# Mutating a minibinder against a halobacterial polyketide cyclase / dehydrase

The target was a protein from Halobacteria annotated as "polyketide cyclase / dehydrase and lipid transport", possibly a single domain of it.

Target sequence: MEVAESAVIDAPRAAVVAVVDDPQTQVRVTPALTGIADVRPKPDGGRRMVYGYGVFGLVFTGVLETTTYDPPDRIVFEMTGDLAGEIRWTFESVADGQTRFTYAARYDLSQFPLGGLFRPVVRWFNRRELRRAVENTRRLAETDHETTASGDRVGPHPT

Starting binder sequence: LHFRFFKFKNAEELRQFFRYFKKHFKPLIKSSSLSADDLAIVNFSFNVLQSAEEDDDFSDDEDDIEAMQAAFEAIIKILDKR

In silico complex, binder last:
């Protein structure tokens, strides 16, 4: 089963990458992701880390490992442990200063005895979670980019 | 343990039915000897249905209604094994 959600973000690819390529920020933008631990860098710039994923009181844990680290174009993870699948982020420049960010996930549903009958439920939940994650990423990237672009403005009005 | 299956045509039918179903659901789960896998499916499906009831933005979209229908049928199928 594979799902994907996209948003056009008013920020260049580097700014969008900077938001999602930070485990702490990754937890902030992904509602079901309860935590990231034991982050170990890989020689290529990716990482291996332990994830916690909480859904309606159910907790799933395992390992996320970067399998493709090619910013600002794409970043791909393999997910193992309680969940099995692939996470893919892609960043496409669609205009000057605008990025199409796509968050895609593919899950192996063999862990569910009713897999075929249960697929619409899991697909709906995953689409909803991915939509929230791309929208959170959009808001954070656009806020951070606006703040940097306006960085010479005086903060609180001293006058 | 016999529940009538409904084919939901819209979000309003789903909300009306789920409110009555919810009242009886938790006692049935506590009285059942479900495997860990069956319990996980039941709890996940119940929470999907509950979030649809509570979500003001839940639409009459055919795919959303199909997902809610599947969640309800998954619960009933597991409970009817008892």
């Amino acid at each position: 089963m594979e799902v994907a959600e996209s948003a056009v973000i008013d920020a260049p690819r580097a700014a969008v990458v900077a938001v999602v390529d930070d485990p702490q920020t990754q937890v902030r933008v992904t509602p079901a992701l309860t935590g990231i631990a034991d982050v170990r860098p890989k020689p290529d710039g990716g990482r291996r880390m332990v994830y916690g994923y909480g859904v309606f009181g159910l907790v799933f844990t395992g390992v996320l490992e970067t399998t493709t680290y090619d910013p600002p174009d794409r970043i791909v993870f393999e997910m193992t442990g309680d969940l099995a699948g692939e996470i893919r982020w892609t960043f496409e420049s669609v205009a000057d200063g605008q990025t199409r960010f796509t968050y895609a996930a593919r899950y192996d549903l063999s862990q569910f005895p009713l897999g075929g009958l249960f697929r619409p439920v899991v697909r709906w939940f995953n689409r909803r979670e991915l939509r929230r994650a791309v929208e959170n990423t959009r808001r954070l990237a656009e806020t951070d980019h606006e703040t940097t672009a306006s960085g010479d403005r005086v903060g609180p009005h001293p006058t | 343990l016999h529940f009538r299956f409904f084919k939901f045509k819209n979000a309003e039918e789903l909300r009306q039915f789920f409110r009555y179903f919810k009242k009886h659901f938790k006692p049935l789960i506590k009285s059942s000897s479900l495997s860990a896998d069956d319990l996980a499916i039941v709890n996940f499906s119940f929470n999907v249905l509950q979030s649809a009831e509570e979500d003001d933005d839940f639409s009459d979209d055919e795919d959303d209604i199909e997902a809610m229908q599947a969640a309800f049928e998954a619960i009933i199928k597991i409970l009817d094994k008892r």

All structures and binding effects described here were predicted by computer, and none was measured in a laboratory.

## I41T and F44A

These mutations replaced hydrophobic residues in the binder's second helix with smaller ones. The starting design, the first template, could not be placed reliably on the target, so their original contacts were unknown.

Judged against the template, the pair diminished predicted binding. The variant also lacked a reliable placement, leaving no contacts to explain the result.

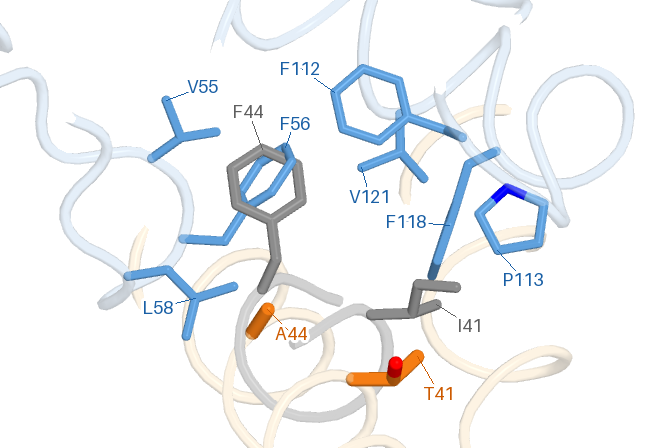
F44A and I41T near target V55, F56, L58 and F118, with old side chains in gray, new ones in orange and target residues in blue. These views use one predicted model apiece and draw its polar contacts as dashes; the text goes by what most predictions agree on, which may be fewer bonds.

## V48A

Binder V48, further along the same helix, likewise had no known partners.

V48A was likely an improvement in predicted binding, and it became the template. The binder now took a definite position, with A48 against F56 in a target loop. Valine's branched side chain may have been too bulky for so close an approach.

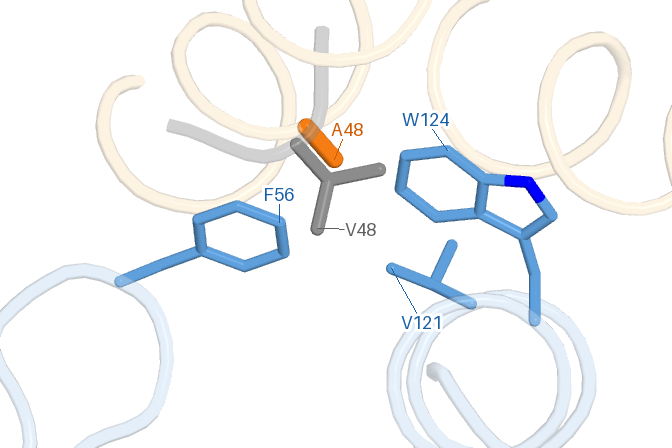
V48A with target F56, V121 and W124.

## F44L and D55Q

Binder F44 lay among the target's V55, F56, L58, F112, L114, F118 and V121. Binder D55, in the loop after helix 2, formed a salt bridge with target R128.

Of the two designs, the template was predicted to be the better binder by far. The variant had no dependable placement. Losing the aromatic ring, the negative charge or both could have been responsible.

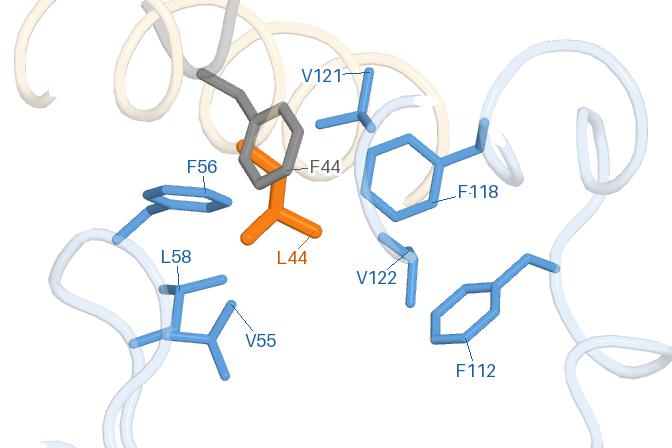
F44L with target V55, F56, L58, F118 and V121.

## F44I

Here binder F44 alone was changed, exchanging the ring in that hydrophobic cluster for a branched aliphatic side chain.

Variant F44I was predicted to be affinity-lowering, and its position on the target became uncertain. Greasiness alone was apparently insufficient: the site probably needed phenylalanine's reach and broad face.

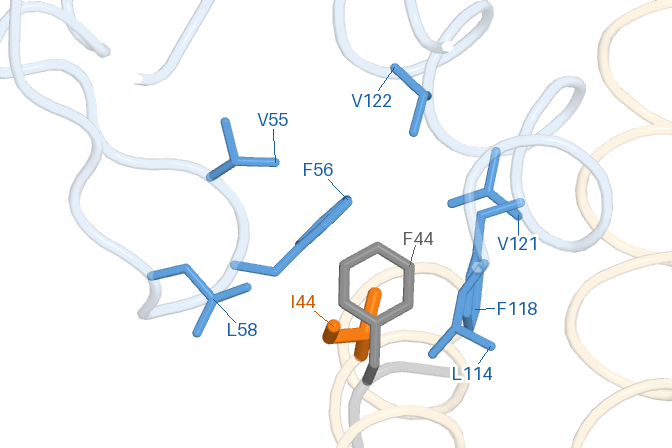
F44I with target V55, F56, L58, L114 and F118.

## F72I

Binder F72, in helix 3, had no consistent contact with the target.

With F72I, predicted affinity held, and the template was kept. I72 also stayed clear of the target, which probably explains why the exchange mattered so little.

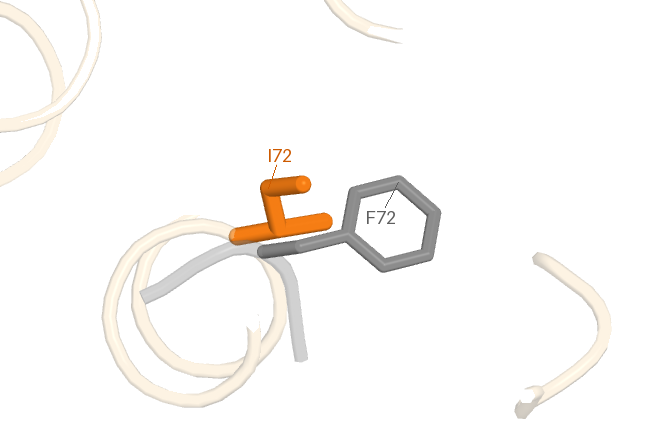
F72I, with no target residue near enough to draw.

## S45L

Binder S45, next to F44 in helix 2, only grazed target F118.

Judged against the template, S45L left predicted binding about the same and was not adopted. L45 rested against F118, but binder F44 lost target L114 and V121, and binder A74 lost F118. The gain and losses may have cancelled out.

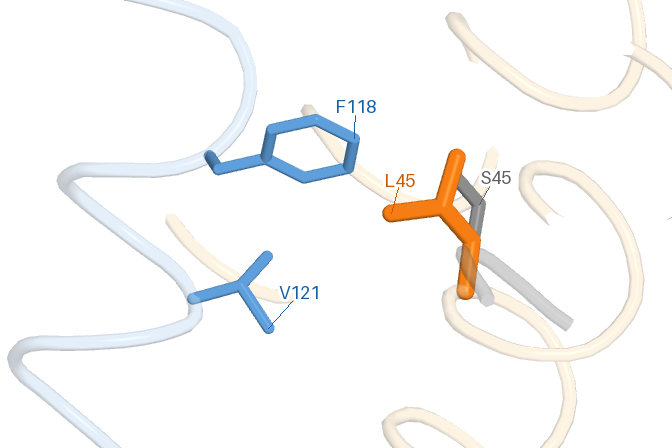
S45L with target F118 and V121.

## A48K

Binder A48, against target F56, was changed to a long, positively charged lysine.

A48K was likely a large setback for predicted binding, and the binder no longer settled in a clear position. This snug, hydrophobic spot probably suited neither the length nor the charge.

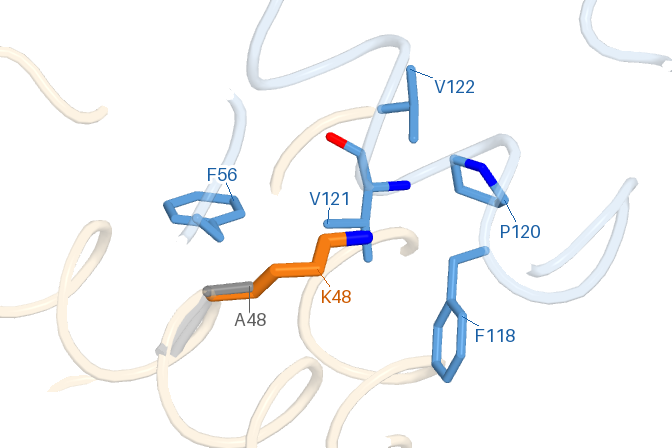
A48K, laid onto the earlier design's pose, with target F56, F118 and V121.

## S45F

Binder S45, at the edge of target F118, was changed to phenylalanine.

Of the two designs, the better predicted binder was the variant, which became the template. F45 spanned target L114, L117, F118 and V121, suggesting that the ring covered hydrophobic surface that leucine could not. Binder D57 gained a salt bridge to target R128, while binder A67 and E73 met W124 and L117, respectively. Some contacts went, including binder F44's with L114.

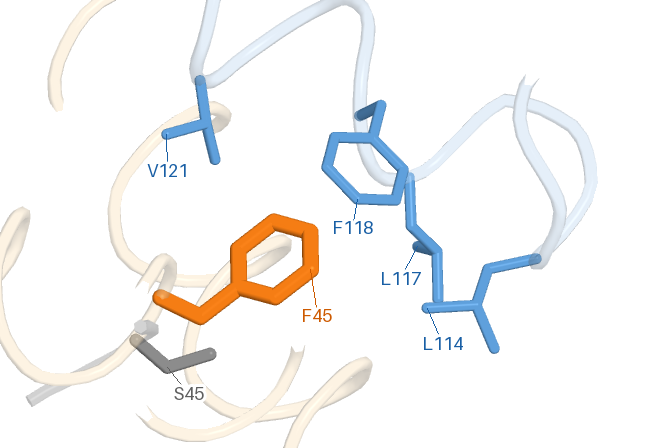
S45F with target L114, L117, F118 and V121.

## A52M

Binder A52, late in helix 2, rested on target W124.

Variant A52M was predicted to be strongly affinity-lowering. It could not be positioned with confidence, so no contacts were available to show why methionine fared poorly in this design.

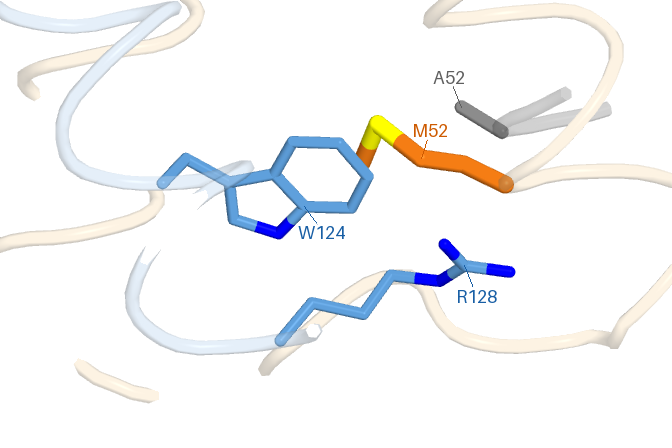
A52M with target W124 and R128.

## A48N and M68E

Both mutations introduced polar groups beside aromatic rings: binder A48 touched target F56, and binder M68, in helix 3, touched target W124.

As a result of the pair, predicted affinity decreased. The binder shifted, bringing N48 against target W124 and F125, while E68 stayed on W124. Binder F44 lost target L58 and F118. Either polar side chain could have unsettled the hydrophobic fit.

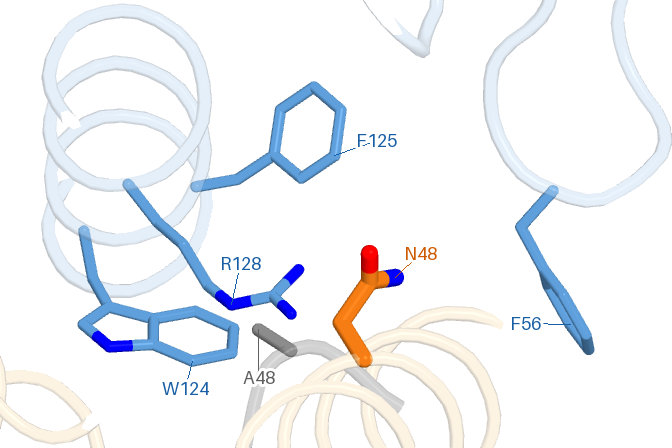
A48N, with the old binder laid onto the new pose, near target F56, W124 and F125.

## M68F

Binder M68, on target W124, was exchanged for a stiffer aromatic residue.

Judged against the template, M68F diminished predicted binding. F68 reached target V121 as well as W124, but binder F44 and F45 both lost V121, and F45 also lost L117. The new ring may have displaced better contacts than it supplied.

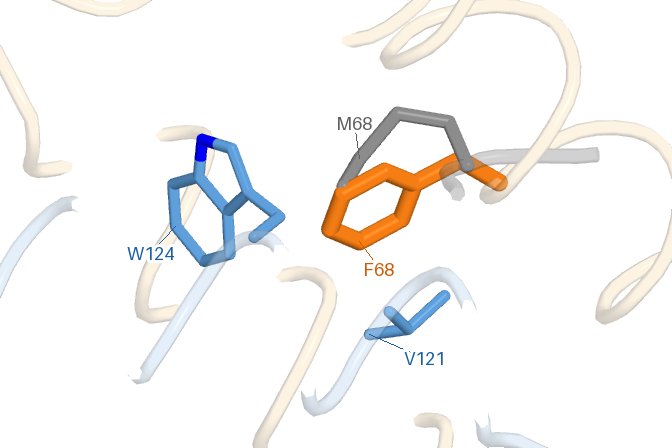
M68F with target V121 and W124.

## D55E and E66R

Binder D55 formed salt bridges with target R128 and R132, while binder E66, in helix 3, brushed target P120.

The pair was likely a major setback for computed binding. E55 kept both bridges, but R66 made no lasting contact. Binder F45 lost target L117 and F118, and binder N47 lost its hydrogen bond to the backbone of target F56. Reversing a charge near an arginine-rich target helix may have hurt, though the longer E55 could also have moved the binder.

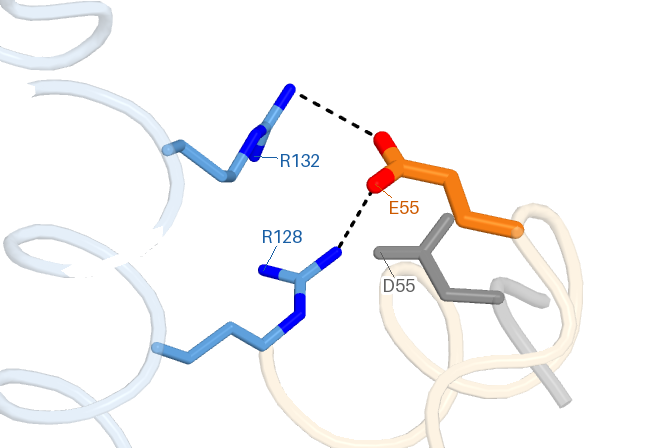
D55E with target R128 and R132.

## A67N and I78Y

Both binder positions lay in helix 3, A67 against target P120 and W124, and I78 against target L114.

Of the two designs, the template was by far the better predicted binder. The variant found no reliable position. Each mutation added bulk and polarity at a hydrophobic contact, so either might have been at fault.

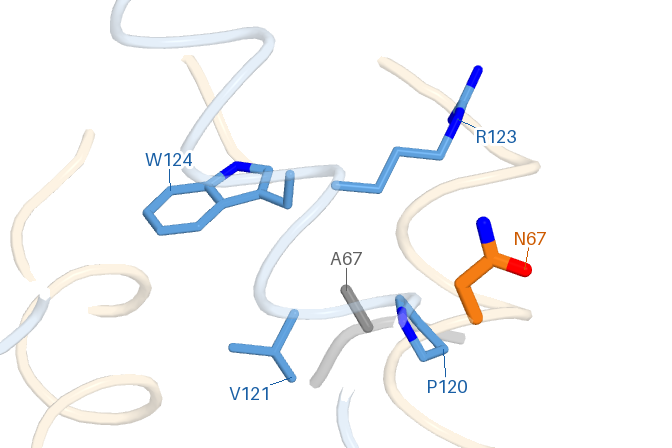
A67N with target P120, V121, R123 and W124.

## A40K and A52M

Binder A40, in helix 2, made only glancing contact with target L58, and binder A52 lay on target W124.

The double variant was predicted to be strongly affinity-enhancing and became the template. K40 still only skimmed L58, while M52 covered V121 and W124. Binder S51, D55 and F58 gained contact with W124 as binder D64 and M68 lost it, and D55 gave up its bridge to target R132.

A52M alone had fared badly on the same template, so lysine made the difference in this pairing, although its contacts did not explain how. A40K was never tried alone, leaving methionine's contribution uncertain.

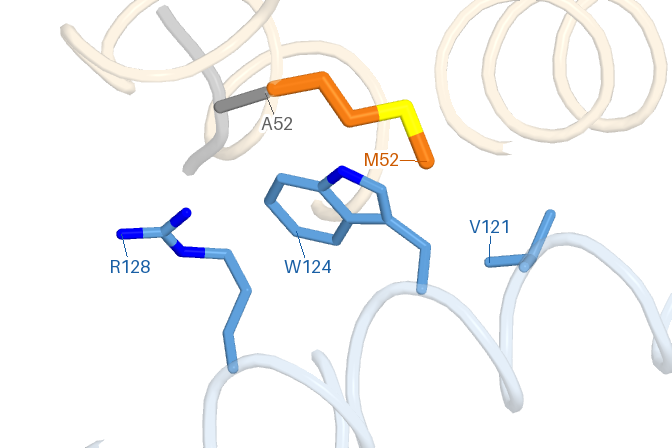
A52M with target V121, W124 and R128.

## F45W and D55Q

Binder F45 covered target L114, L117, F118 and V121. Binder D55 touched target W124 and formed a salt bridge with R128.

As a result of these mutations, predicted affinity fell sharply. W45 missed L114, Q55 kept only W124, and binder N47 lost its hydrogen bond to target F56. An oversized ring, the missing charge or both could account for this.

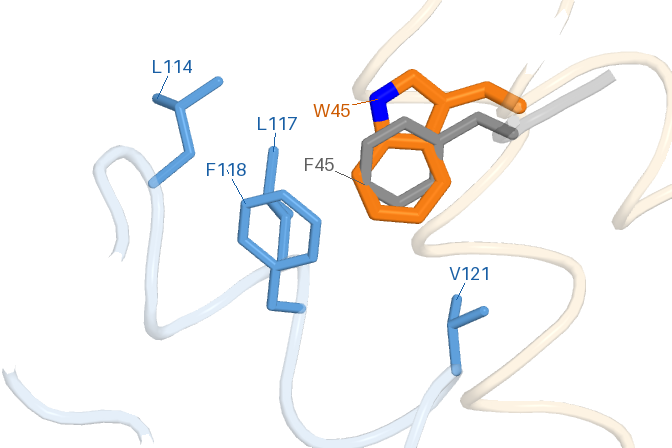
F45W with target L114, L117, F118 and V121.

## D55W

Binder D55, beside target W124 and R128, was changed alone to tryptophan.

Judged against the template, D55W greatly diminished predicted binding. W55 made no regular target contact, and binder F45 lost target L114, L117 and V121. The small, charged aspartate had probably helped hold the wider interface in place.

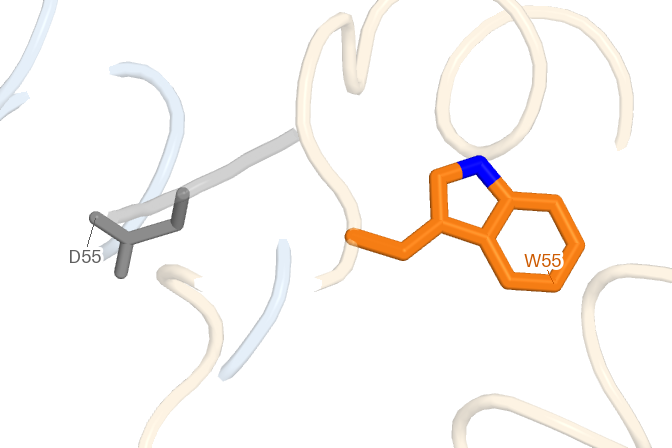
D55W, with the old binder laid onto the new pose and no target residue near enough to draw.

## E73Q

Binder E73, in helix 3, leaned on target L117. Glutamine preserved its size but removed its charge.

E73Q was likely a large setback for predicted binding, and the placement became unreliable. The contact with leucine did not explain why charge should matter here.

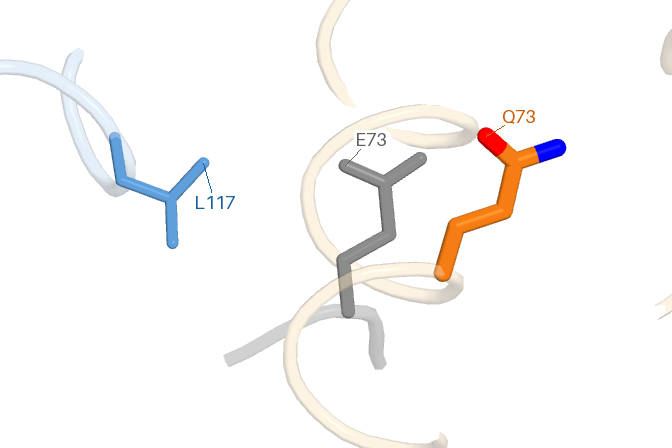
E73Q with target L117.

## H24T

Binder H24, in helix 1, had no persistent target contact.

Of the two designs, the template was predicted to bind far better. T24 also stayed off the target, yet binder F45 lost target L114 and L117, and binder N47 lost its hydrogen bond to target F56. The effect was presumably indirect, perhaps through the binder's fold.

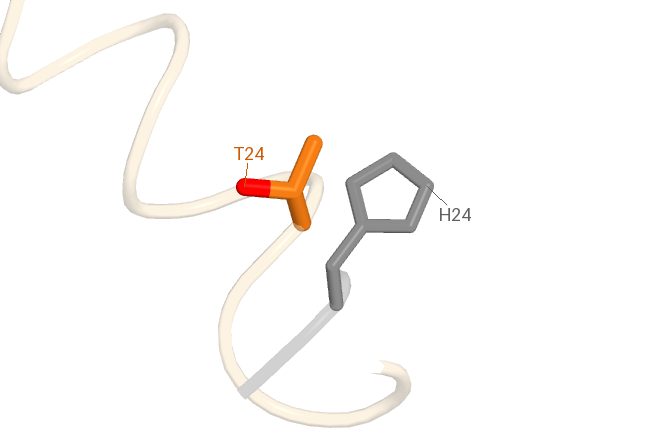
H24T, with no target residue near enough to draw.

## The final design

The best design carried A40K, S45F, V48A and A52M. It was predicted to bind far better than the start, with a confidently modelled interface.

Final binder sequence: LHFRFFKFKNAEELRQFFRYFKKHFKPLIKSSSLSADDLKIVNFFFNALQSMEEDDDFSDDEDDIEAMQAAFEAIIKILDKR

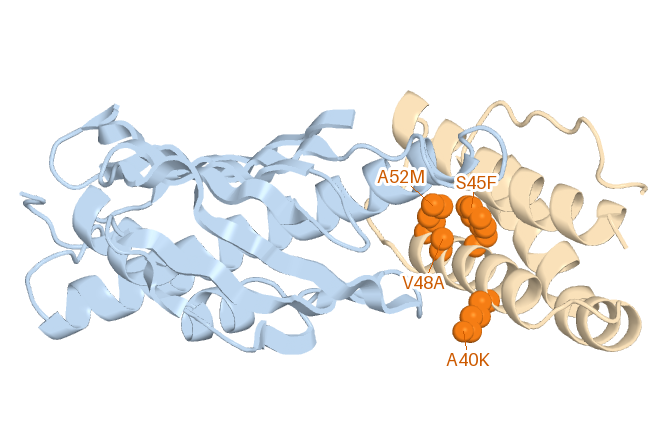
The final complex, with the target in pale blue, the binder in pale orange and side chains that differ from the start as orange spheres.

## What this target wants from a binder

The predictions favored phenylalanine at binder positions 44 and 45, covering the hydrophobic patch from target V55, F56 and L58 across to L114, L117, F118 and V121. Position 48 did best as a small alanine against target F56, whose backbone formed a hydrogen bond with binder N47. M52 on target V121 and W124 was favored only alongside K40.

In helix 3, binder A67, A70, A74 and I78 supplied nonpolar contacts along target P120, W124, L117 and L114. Acidic residues complemented the target's arginines, with binder D55 pairing with R128, and D61 and D63 with R127.

The predictions argued against aliphatic replacements at binder position 44, larger or polar residues at 48, phenylalanine at 68 and tryptophan at 55. They also favored keeping binder E73 and H24, whose importance was not evident from their contacts.